Q: The target is an Immunity protein 45 domain-containing protein from Hyphomicrobiales: MPLLTELEEPQLDRGDILRLSDNYDTGPGTGPVDLLVFDPRDDTCGLGLVVASGYKAGLILQIFPRESIHADGGLSAEWLIANWRDWFIFTYHEGSPPLEKALVLRADNRTLPQEL

The starting binder is a 125-residue nanobody: QVQLQESGGGLVQAGGSLRLSCTTSGFTYNDYIISWFRQAPGEEREFVGAIKSSDGITDYADSVKGRFTISRDNAKNTFYLQMNSLKTEDTAVYYCAAGYSIFAGLTKEKHYLYWGQGTQVTVSS

Predicted structure:
Amino acid sequence: MPLLTELEEPQLDRGDILRLSDNYDTGPGTGPVDLLVFDPRDDTCGLGLVVASGYKAGLILQIFPRESIHADGGLSAEWLIANWRDWFIFTYHEGSPPLEKALVLRADNRTLPQEL
Amino acid sequence: QVQLQESGGGLVQAGGSLRLSCTTSGFTYNDYIISWFRQAPGEEREFVGAIKSSDGITDYADSVKGRFTISRDNAKNTFYLQMNSLKTEDTAVYYCAAGYSIFAGLTKEKHYLYWGQGTQVTVSS
């Protein structure tokens, strides 16, 4: 899994997973949390993140404003990195870690085998 | 579409009380935050307070703590800003705003995706 800061394509697409190294106010306990990139189907905003693992799985973490949209239609990695600390206020972790350690798992559906 | 409509603004004497309403519709997802901002002439918009739809947790700007209370009508998509002990410096256009988040402490206007048209509150001395 590449780091968010090292993506060859500098955007997250619908269906991609962003893995954080800790749960960061998404629930009790410790360990990594997965966030699924989703399209809220609302032209007044950009893409969003839903919690995909752990206690708060299935809840909308955040929906981002239109300025977060990359030219190719995805969630801009540059915008997300620059704005993360303004959007995610972690109430029980001192020195909330930046996205430098976040990992990306690309959605695999673009290479699905064809079967008859 | 998410739509927000403020009401209840008007003229009130200092020390008085006023209740603003924000009627909401069109939320696709249940985890949203309703906030109040205000803007005095020549000033930037200022965060007043917010309430999370999921658990009712509130947050307030220091300038209004203890005087203003945000609440929700359980049977309706209406949120209230109860303003007590009003001061002349509370004079502003008040806006309700909304965004989707599980986080508390979203105090900047850029955090909110949807905005009402505003309602004028004037506190006379």

How does it sit on the target?

A: Mostly through its CDR3 loop, with residues numbered sequentially along each chain. Binder Tyr100, Ser101 and Ile102 hydrogen-bond along the target strand from Leu61 to Ile63, and Phe103 meets a hydrophobic patch beside it. Binder Lys108, Lys110 and His111 reach a target helix at Asp86, while Tyr29 in CDR1 lies against target Phe38 and Pro40. All structures and effects here are computed predictions and may not reflect real binding.

Q: The first trial is I102N. Binder Ile102 touches target Leu59 and Leu61 and pairs backbones with Leu61. How would you describe the impact on binding?

A: Negative, by prediction, so the starting design remains the reference, meaning the best design so far. The variant has no reliable pose. A polar amide may be a poor replacement beside these leucines, at least in this sequence.

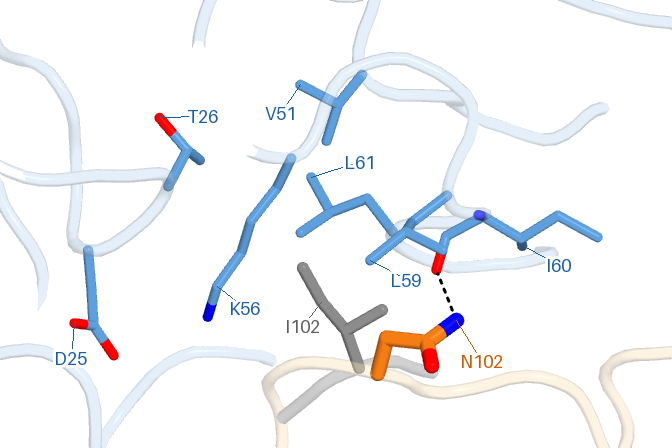
I102N, with the old side chain gray, the new one orange and target residues blue, including Leu59, Ile60 and Leu61. Only one of the repeated predictions is pictured each time, with dashes for its possible hydrogen bonds; only those that persist from model to model count as bonds in the text.

Q: Binder Tyr29 rests on target Phe38, Pro40, Ile60 and Ile63 and hydrogen-bonds to the Pro40 backbone. Could Y29D weaken the interaction?

A: Yes, it is predicted to weaken it greatly. The binder can't be placed with confidence, but a short, charged aspartate probably cannot cover that nonpolar surface or reach the same backbone.

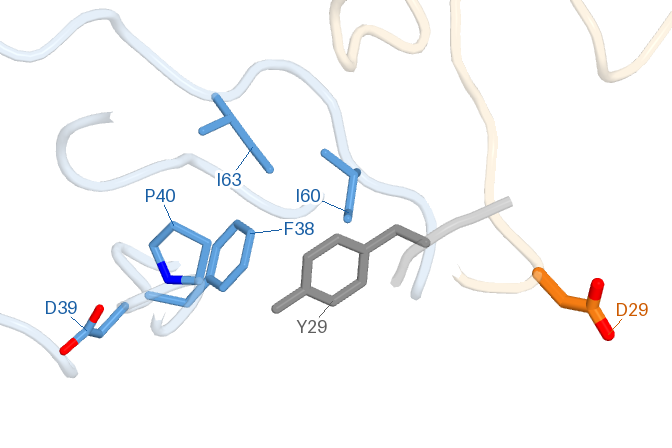
Y29D laid onto the reference pose, with target Phe38, Pro40, Ile60 and Ile63.

Q: Binder Phe103 sits against target Leu61, Phe88 and Phe90. Is F103W beneficial, detrimental or neutral?

A: Detrimental in the prediction, with no dependable pose. Tryptophan is still aromatic, so its larger ring system may simply be too bulky for this patch.

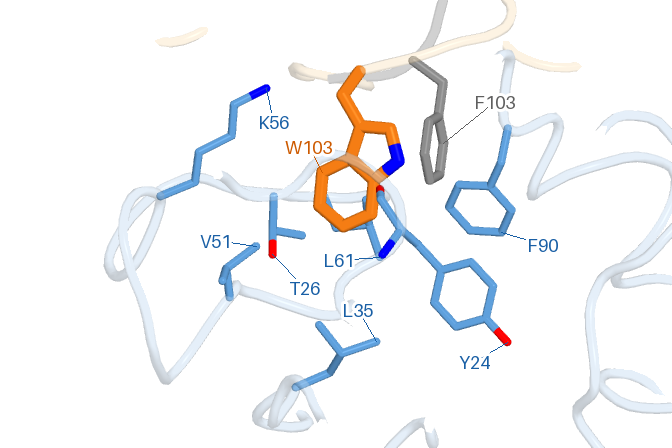
F103W among target Val51, Lys56, Leu61 and Phe90.

Q: Y29F keeps the ring of binder Tyr29 and removes the hydroxyl that bonds to target Pro40. What impact is expected?

A: Negative, most likely, though less so than with aspartate. The pose is uncertain, but the comparison suggests that both ring and hydroxyl contribute.

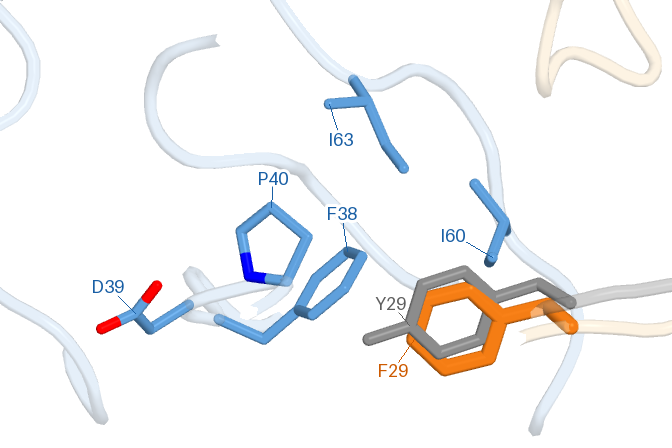
Y29F beside target Phe38, Pro40, Ile60 and Ile63.

Q: Binder Lys110 lies against target Asp86 and forms a salt bridge with it. Could K110W weaken binding?

A: Yes, weaker binding is predicted. Tryptophan touches target Asp86 and Trp87, but the salt bridge is gone, and binder Lys108 also loses its bridge to Asp86. The added packing apparently fails to repay the lost charge pairing.

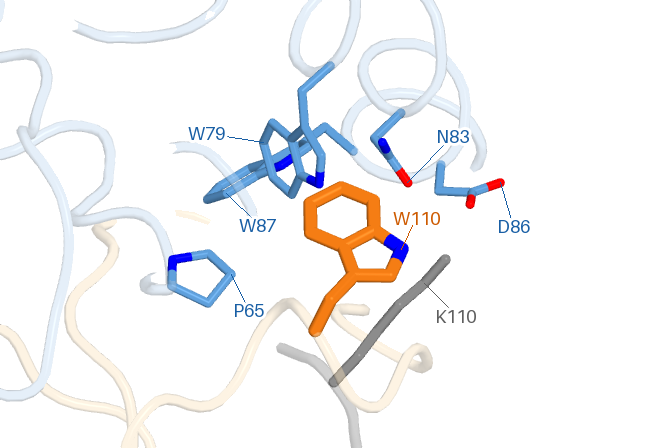
K110W near target Asn83, Asp86 and Trp87.

Q: Binder Ser101 hydrogen-bonds to target Gln62 and the backbone of Leu61. Which label fits S101D: beneficial, detrimental or neutral?

A: Strongly detrimental, as modelled, and no trustworthy pose emerges. Serine's small hydroxyl can donate a hydrogen bond. Aspartate normally cannot, and it would probably press a charge against the strand.

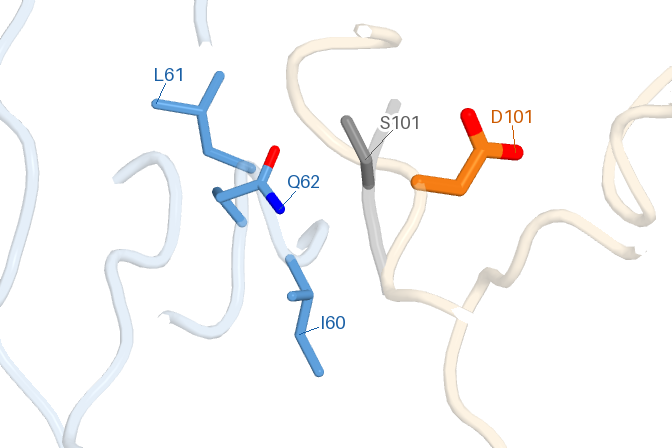
S101D laid onto the reference pose, with target Ile60, Leu61 and Gln62.

Q: I102F puts an aromatic ring where binder Ile102 meets target Leu59 and Leu61. How would you describe its impact?

A: Very negative, according to the prediction. There are no reliable contacts to inspect, but hydrophobicity alone seems insufficient here. The ring may crowd the backbone pairing.

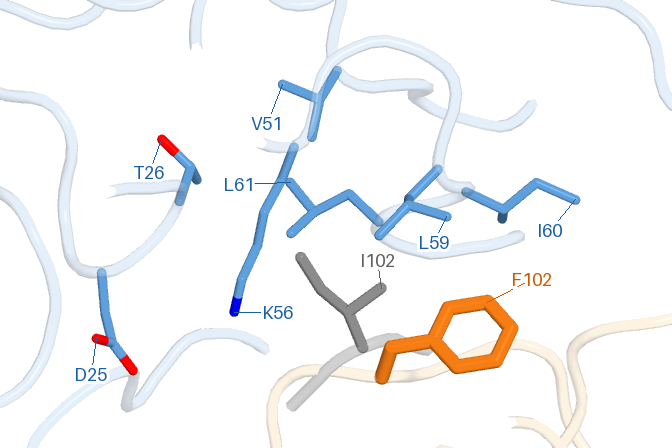
I102F with target Lys56, Leu59, Ile60 and Leu61.

Q: Could S101L weaken the interaction, with leucine replacing the serine bonded to target Leu61 and Gln62?

A: Yes, a large loss is expected, and the binder's placement is unclear. Leucine has no hydroxyl and needs more room, either of which could disturb the fit along the strand.

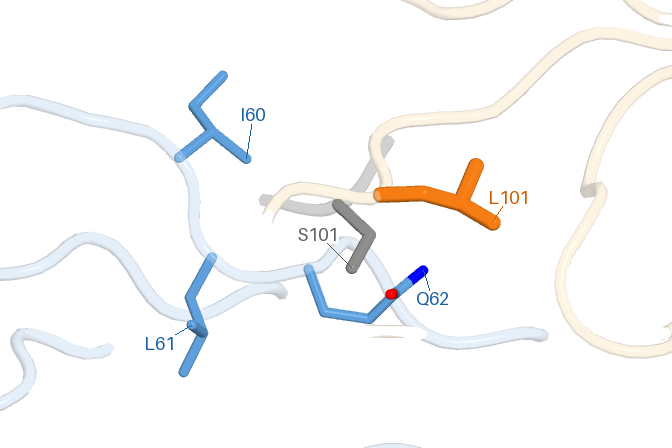
S101L beside target Ile60, Leu61 and Gln62.

Q: Binder Ala104, in CDR3, makes no consistent contact with the target. Choose one label for A104L: beneficial, detrimental or neutral.

A: Beneficial, by prediction, and the A104L variant becomes the reference. Leucine makes no consistent contact either, so direct contacts don't explain the gain. It might influence how the loop sits.

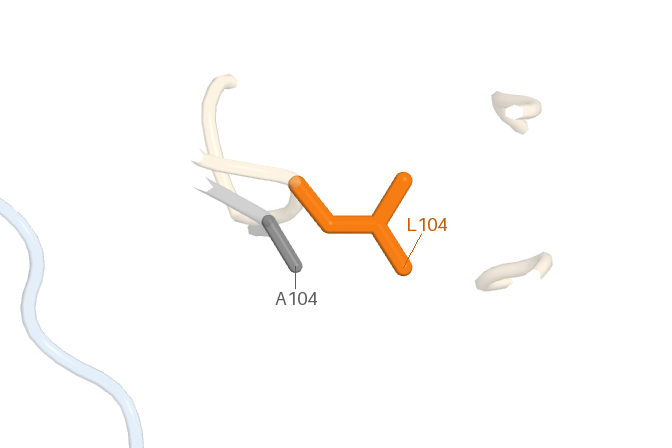
A104L, with no target residue close enough to be drawn.

Q: In this reference, binder Asp31 touches target Leu59 and hydrogen-bonds to the Ile60 backbone, while binder Gly105 grazes target Ile89. What is the impact of D31W + G105A?

A: Negative, the prediction says. Trp31 keeps the Leu59 contact but loses the hydrogen bond, and Ala105 still only grazes Ile89. The lost bond or the loss of glycine's flexibility could be responsible, and this trial cannot separate them.

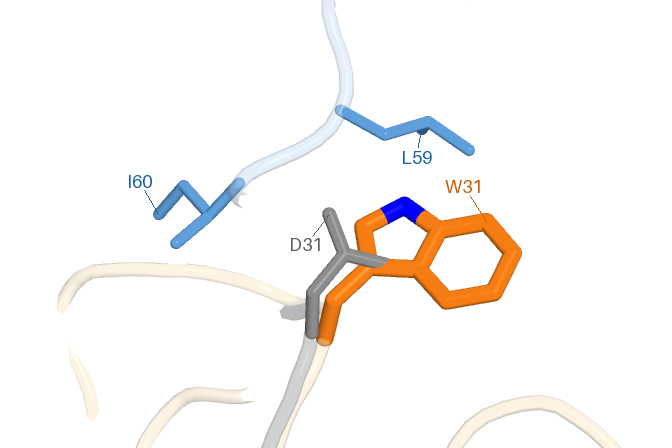
D31W next to target Leu59 and Ile60.

Q: D31M + Y114K changes the same aspartate along with binder Tyr114, which hydrogen-bonds to target Asp42 and Thr44 and leans on Thr44. Could the pair weaken binding?

A: Yes, that is the expected result. Lys114 forms a salt bridge with Asp42 and bonds to Thr44, but Met31 touches Leu59 without bonding to Ile60, and binder Leu113 loses contact with target Cys45. The new salt bridge seems not to offset these losses, though neither substitution can be blamed alone.

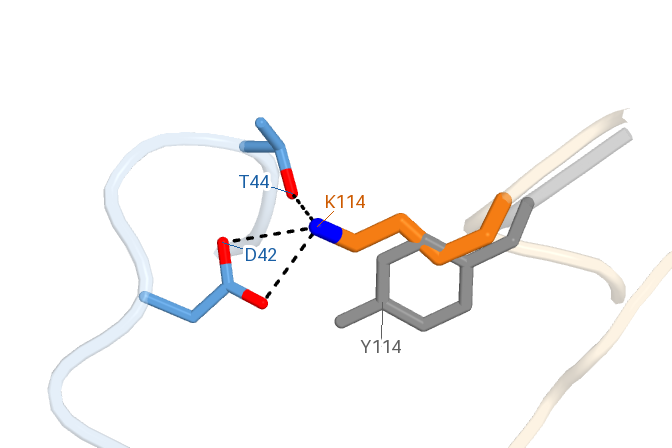
Y114K with target Asp42 and Thr44.

Q: Now Y29F comes with Leu104 present. Binder Tyr29 still contacts target Phe38, Pro40, Ile60 and Ile63 and bonds to the Pro40 backbone. Beneficial, detrimental or neutral?

A: Detrimental again in the prediction. Phenylalanine keeps the ring's packing partners but lacks the hydrogen bond, which supports a role for the hydroxyl. Binder Phe103 also loses a contact with target Ile89.

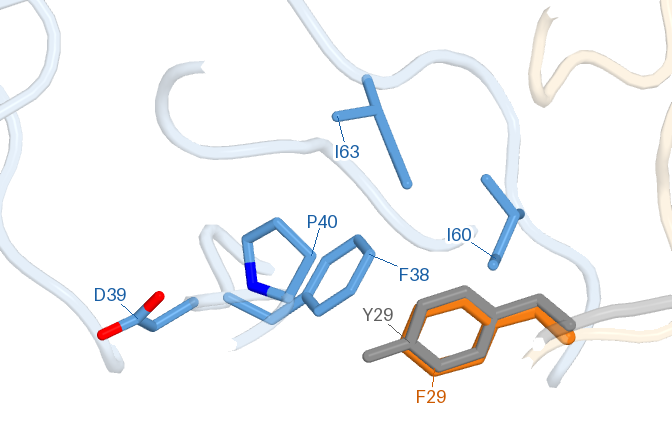
Y29F with target Phe38, Pro40, Ile60 and Ile63 around it.

Q: Binder Leu106 rests against Ile89 in a target loop. How would L106V affect binding?

A: Negatively, as computed. Valine only brushes target Gln62. Binder Ile102 and Lys110 gain contacts with target Leu59 and Trp87, respectively, while binder Asp31 loses Leu59 and Phe103 loses Ile89. Valine is probably too short to fill leucine's place.

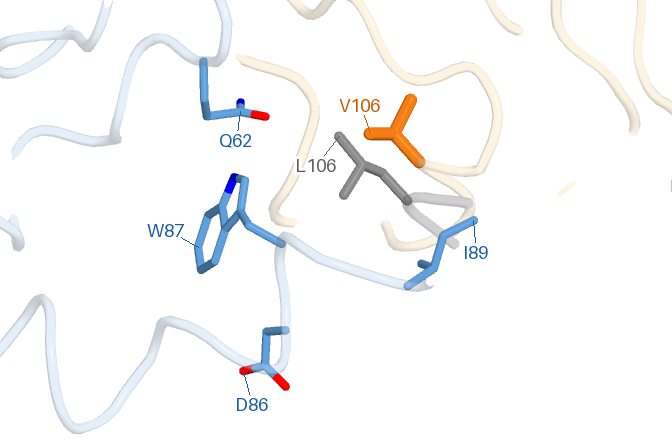
L106V near target Gln62, Trp87 and Ile89.

Q: Binder Ser101 still bonds to target Leu61 and Gln62. Could S101I weaken the interaction?

A: Yes, the predicted loss is large, with no settled pose. Aspartate, leucine and isoleucine all fare badly, suggesting that this position needs a small hydrogen-bond donor.

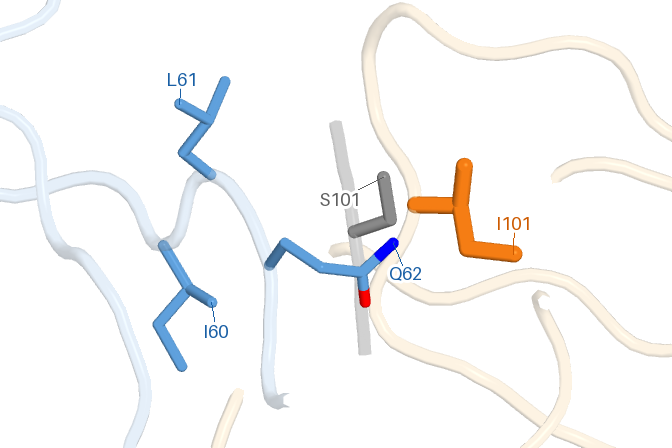
S101I alongside target Ile60, Leu61 and Gln62.

Q: Binder Ser54, in CDR2, has no lasting target contact, and Ile102 now touches target Leu61 and pairs with its backbone. Is S54I + I102N beneficial, detrimental or neutral?

A: Beneficial, as modelled, so both join A104L in the reference. Asn102 touches target Leu59 and bonds to the Ile60 backbone through both its side chain and its own backbone. Ile54 has no lasting contact. Binder Phe103 gains target Val51 and Lys56 but leaves Phe88, while binder Tyr29 loses Phe38 and Asp31 loses Leu59.

The amide's hydrogen bond may help. Yet I102N alone is unfavorable in the starting design, so its effect may depend on Leu104 or Ile54, or the gain may come from S54I.

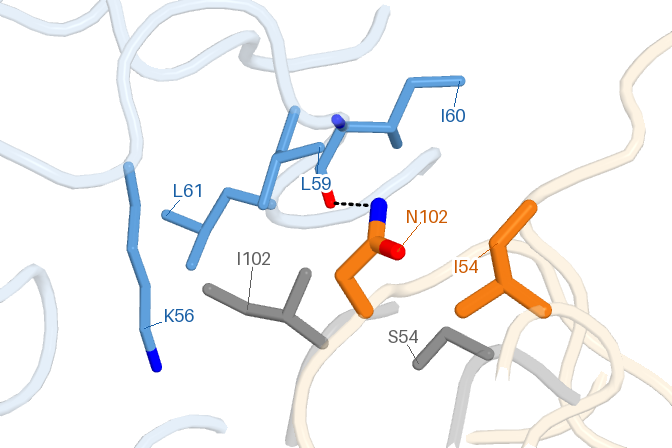
S54I + I102N, with target Lys56, Leu59, Ile60 and Leu61.

Q: Binder Phe103 now contacts target Val51, Lys56, Leu61 and Phe90. How would you describe the impact of F103I?

A: Positive, by prediction, and it is carried into the reference. Ile103 keeps Leu61 and Phe90. Binder Asn102 shifts its backbone pairing from target Ile60 to Leu61 and leaves Leu59, and binder Leu106 gains target Trp87. Binder Tyr114 stops packing against target Thr44, and binder Lys52 comes close to the like-charged target Lys56. Given the tryptophan result, a smaller hydrophobic side chain may let the loop settle more comfortably.

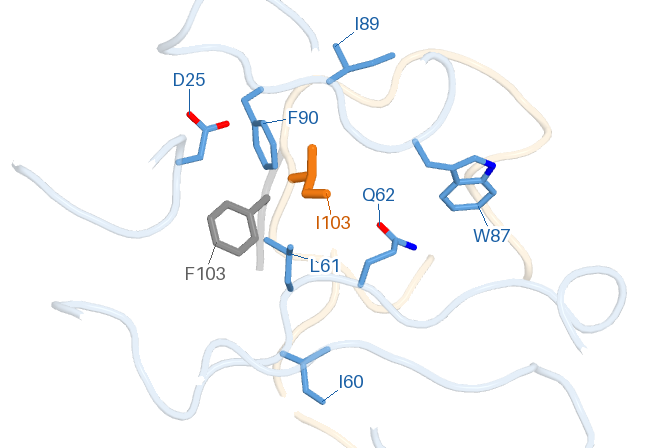
F103I among target Leu61, Trp87, Ile89 and Phe90.

Q: Which design is best overall?

A: The one carrying S54I + I102N + F103I + A104L. It is predicted to bind far better than the start, with a confidently modelled interface. Its sequence is: QVQLQESGGGLVQAGGSLRLSCTTSGFTYNDYIISWFRQAPGEEREFVGAIKSIDGITDYADSVKGRFTISRDNAKNTFYLQMNSLKTEDTAVYYCAAGYSNILGLTKEKHYLYWGQGTQVTVSS

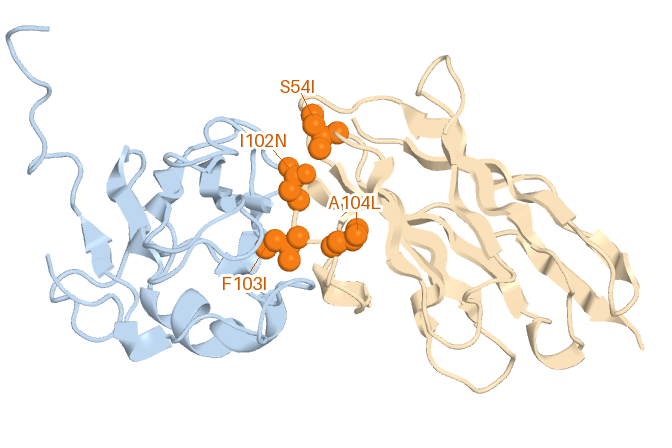
The whole final complex, with the target pale blue, the binder pale orange and the side chains that differ from the start as orange spheres.

Q: What does this target want from a binder?

A: The predictions favor a CDR3 that hydrogen-bonds along target Ile60 to Ile63, using the backbones of binder residues 100 and 102 and the small hydroxyl of Ser101. They favor tyrosine at binder position 29, with a ring for the nonpolar surface and a hydroxyl for the Pro40 backbone. A compact hydrophobic residue at 103 suits target Leu61 and Phe90, leucine at 106 reaches Ile89 or Trp87, and lysine at 110 pairs with Asp86. Binder Leu104 is favored for unclear reasons, and Asn102 is supported only alongside Ile54 and Leu104.

They argue against larger or charged residues at binder position 101, phenylalanine at 102, tryptophan at 103 or 110, a shorter side chain at 106, and removing either the ring or the hydroxyl of Tyr29.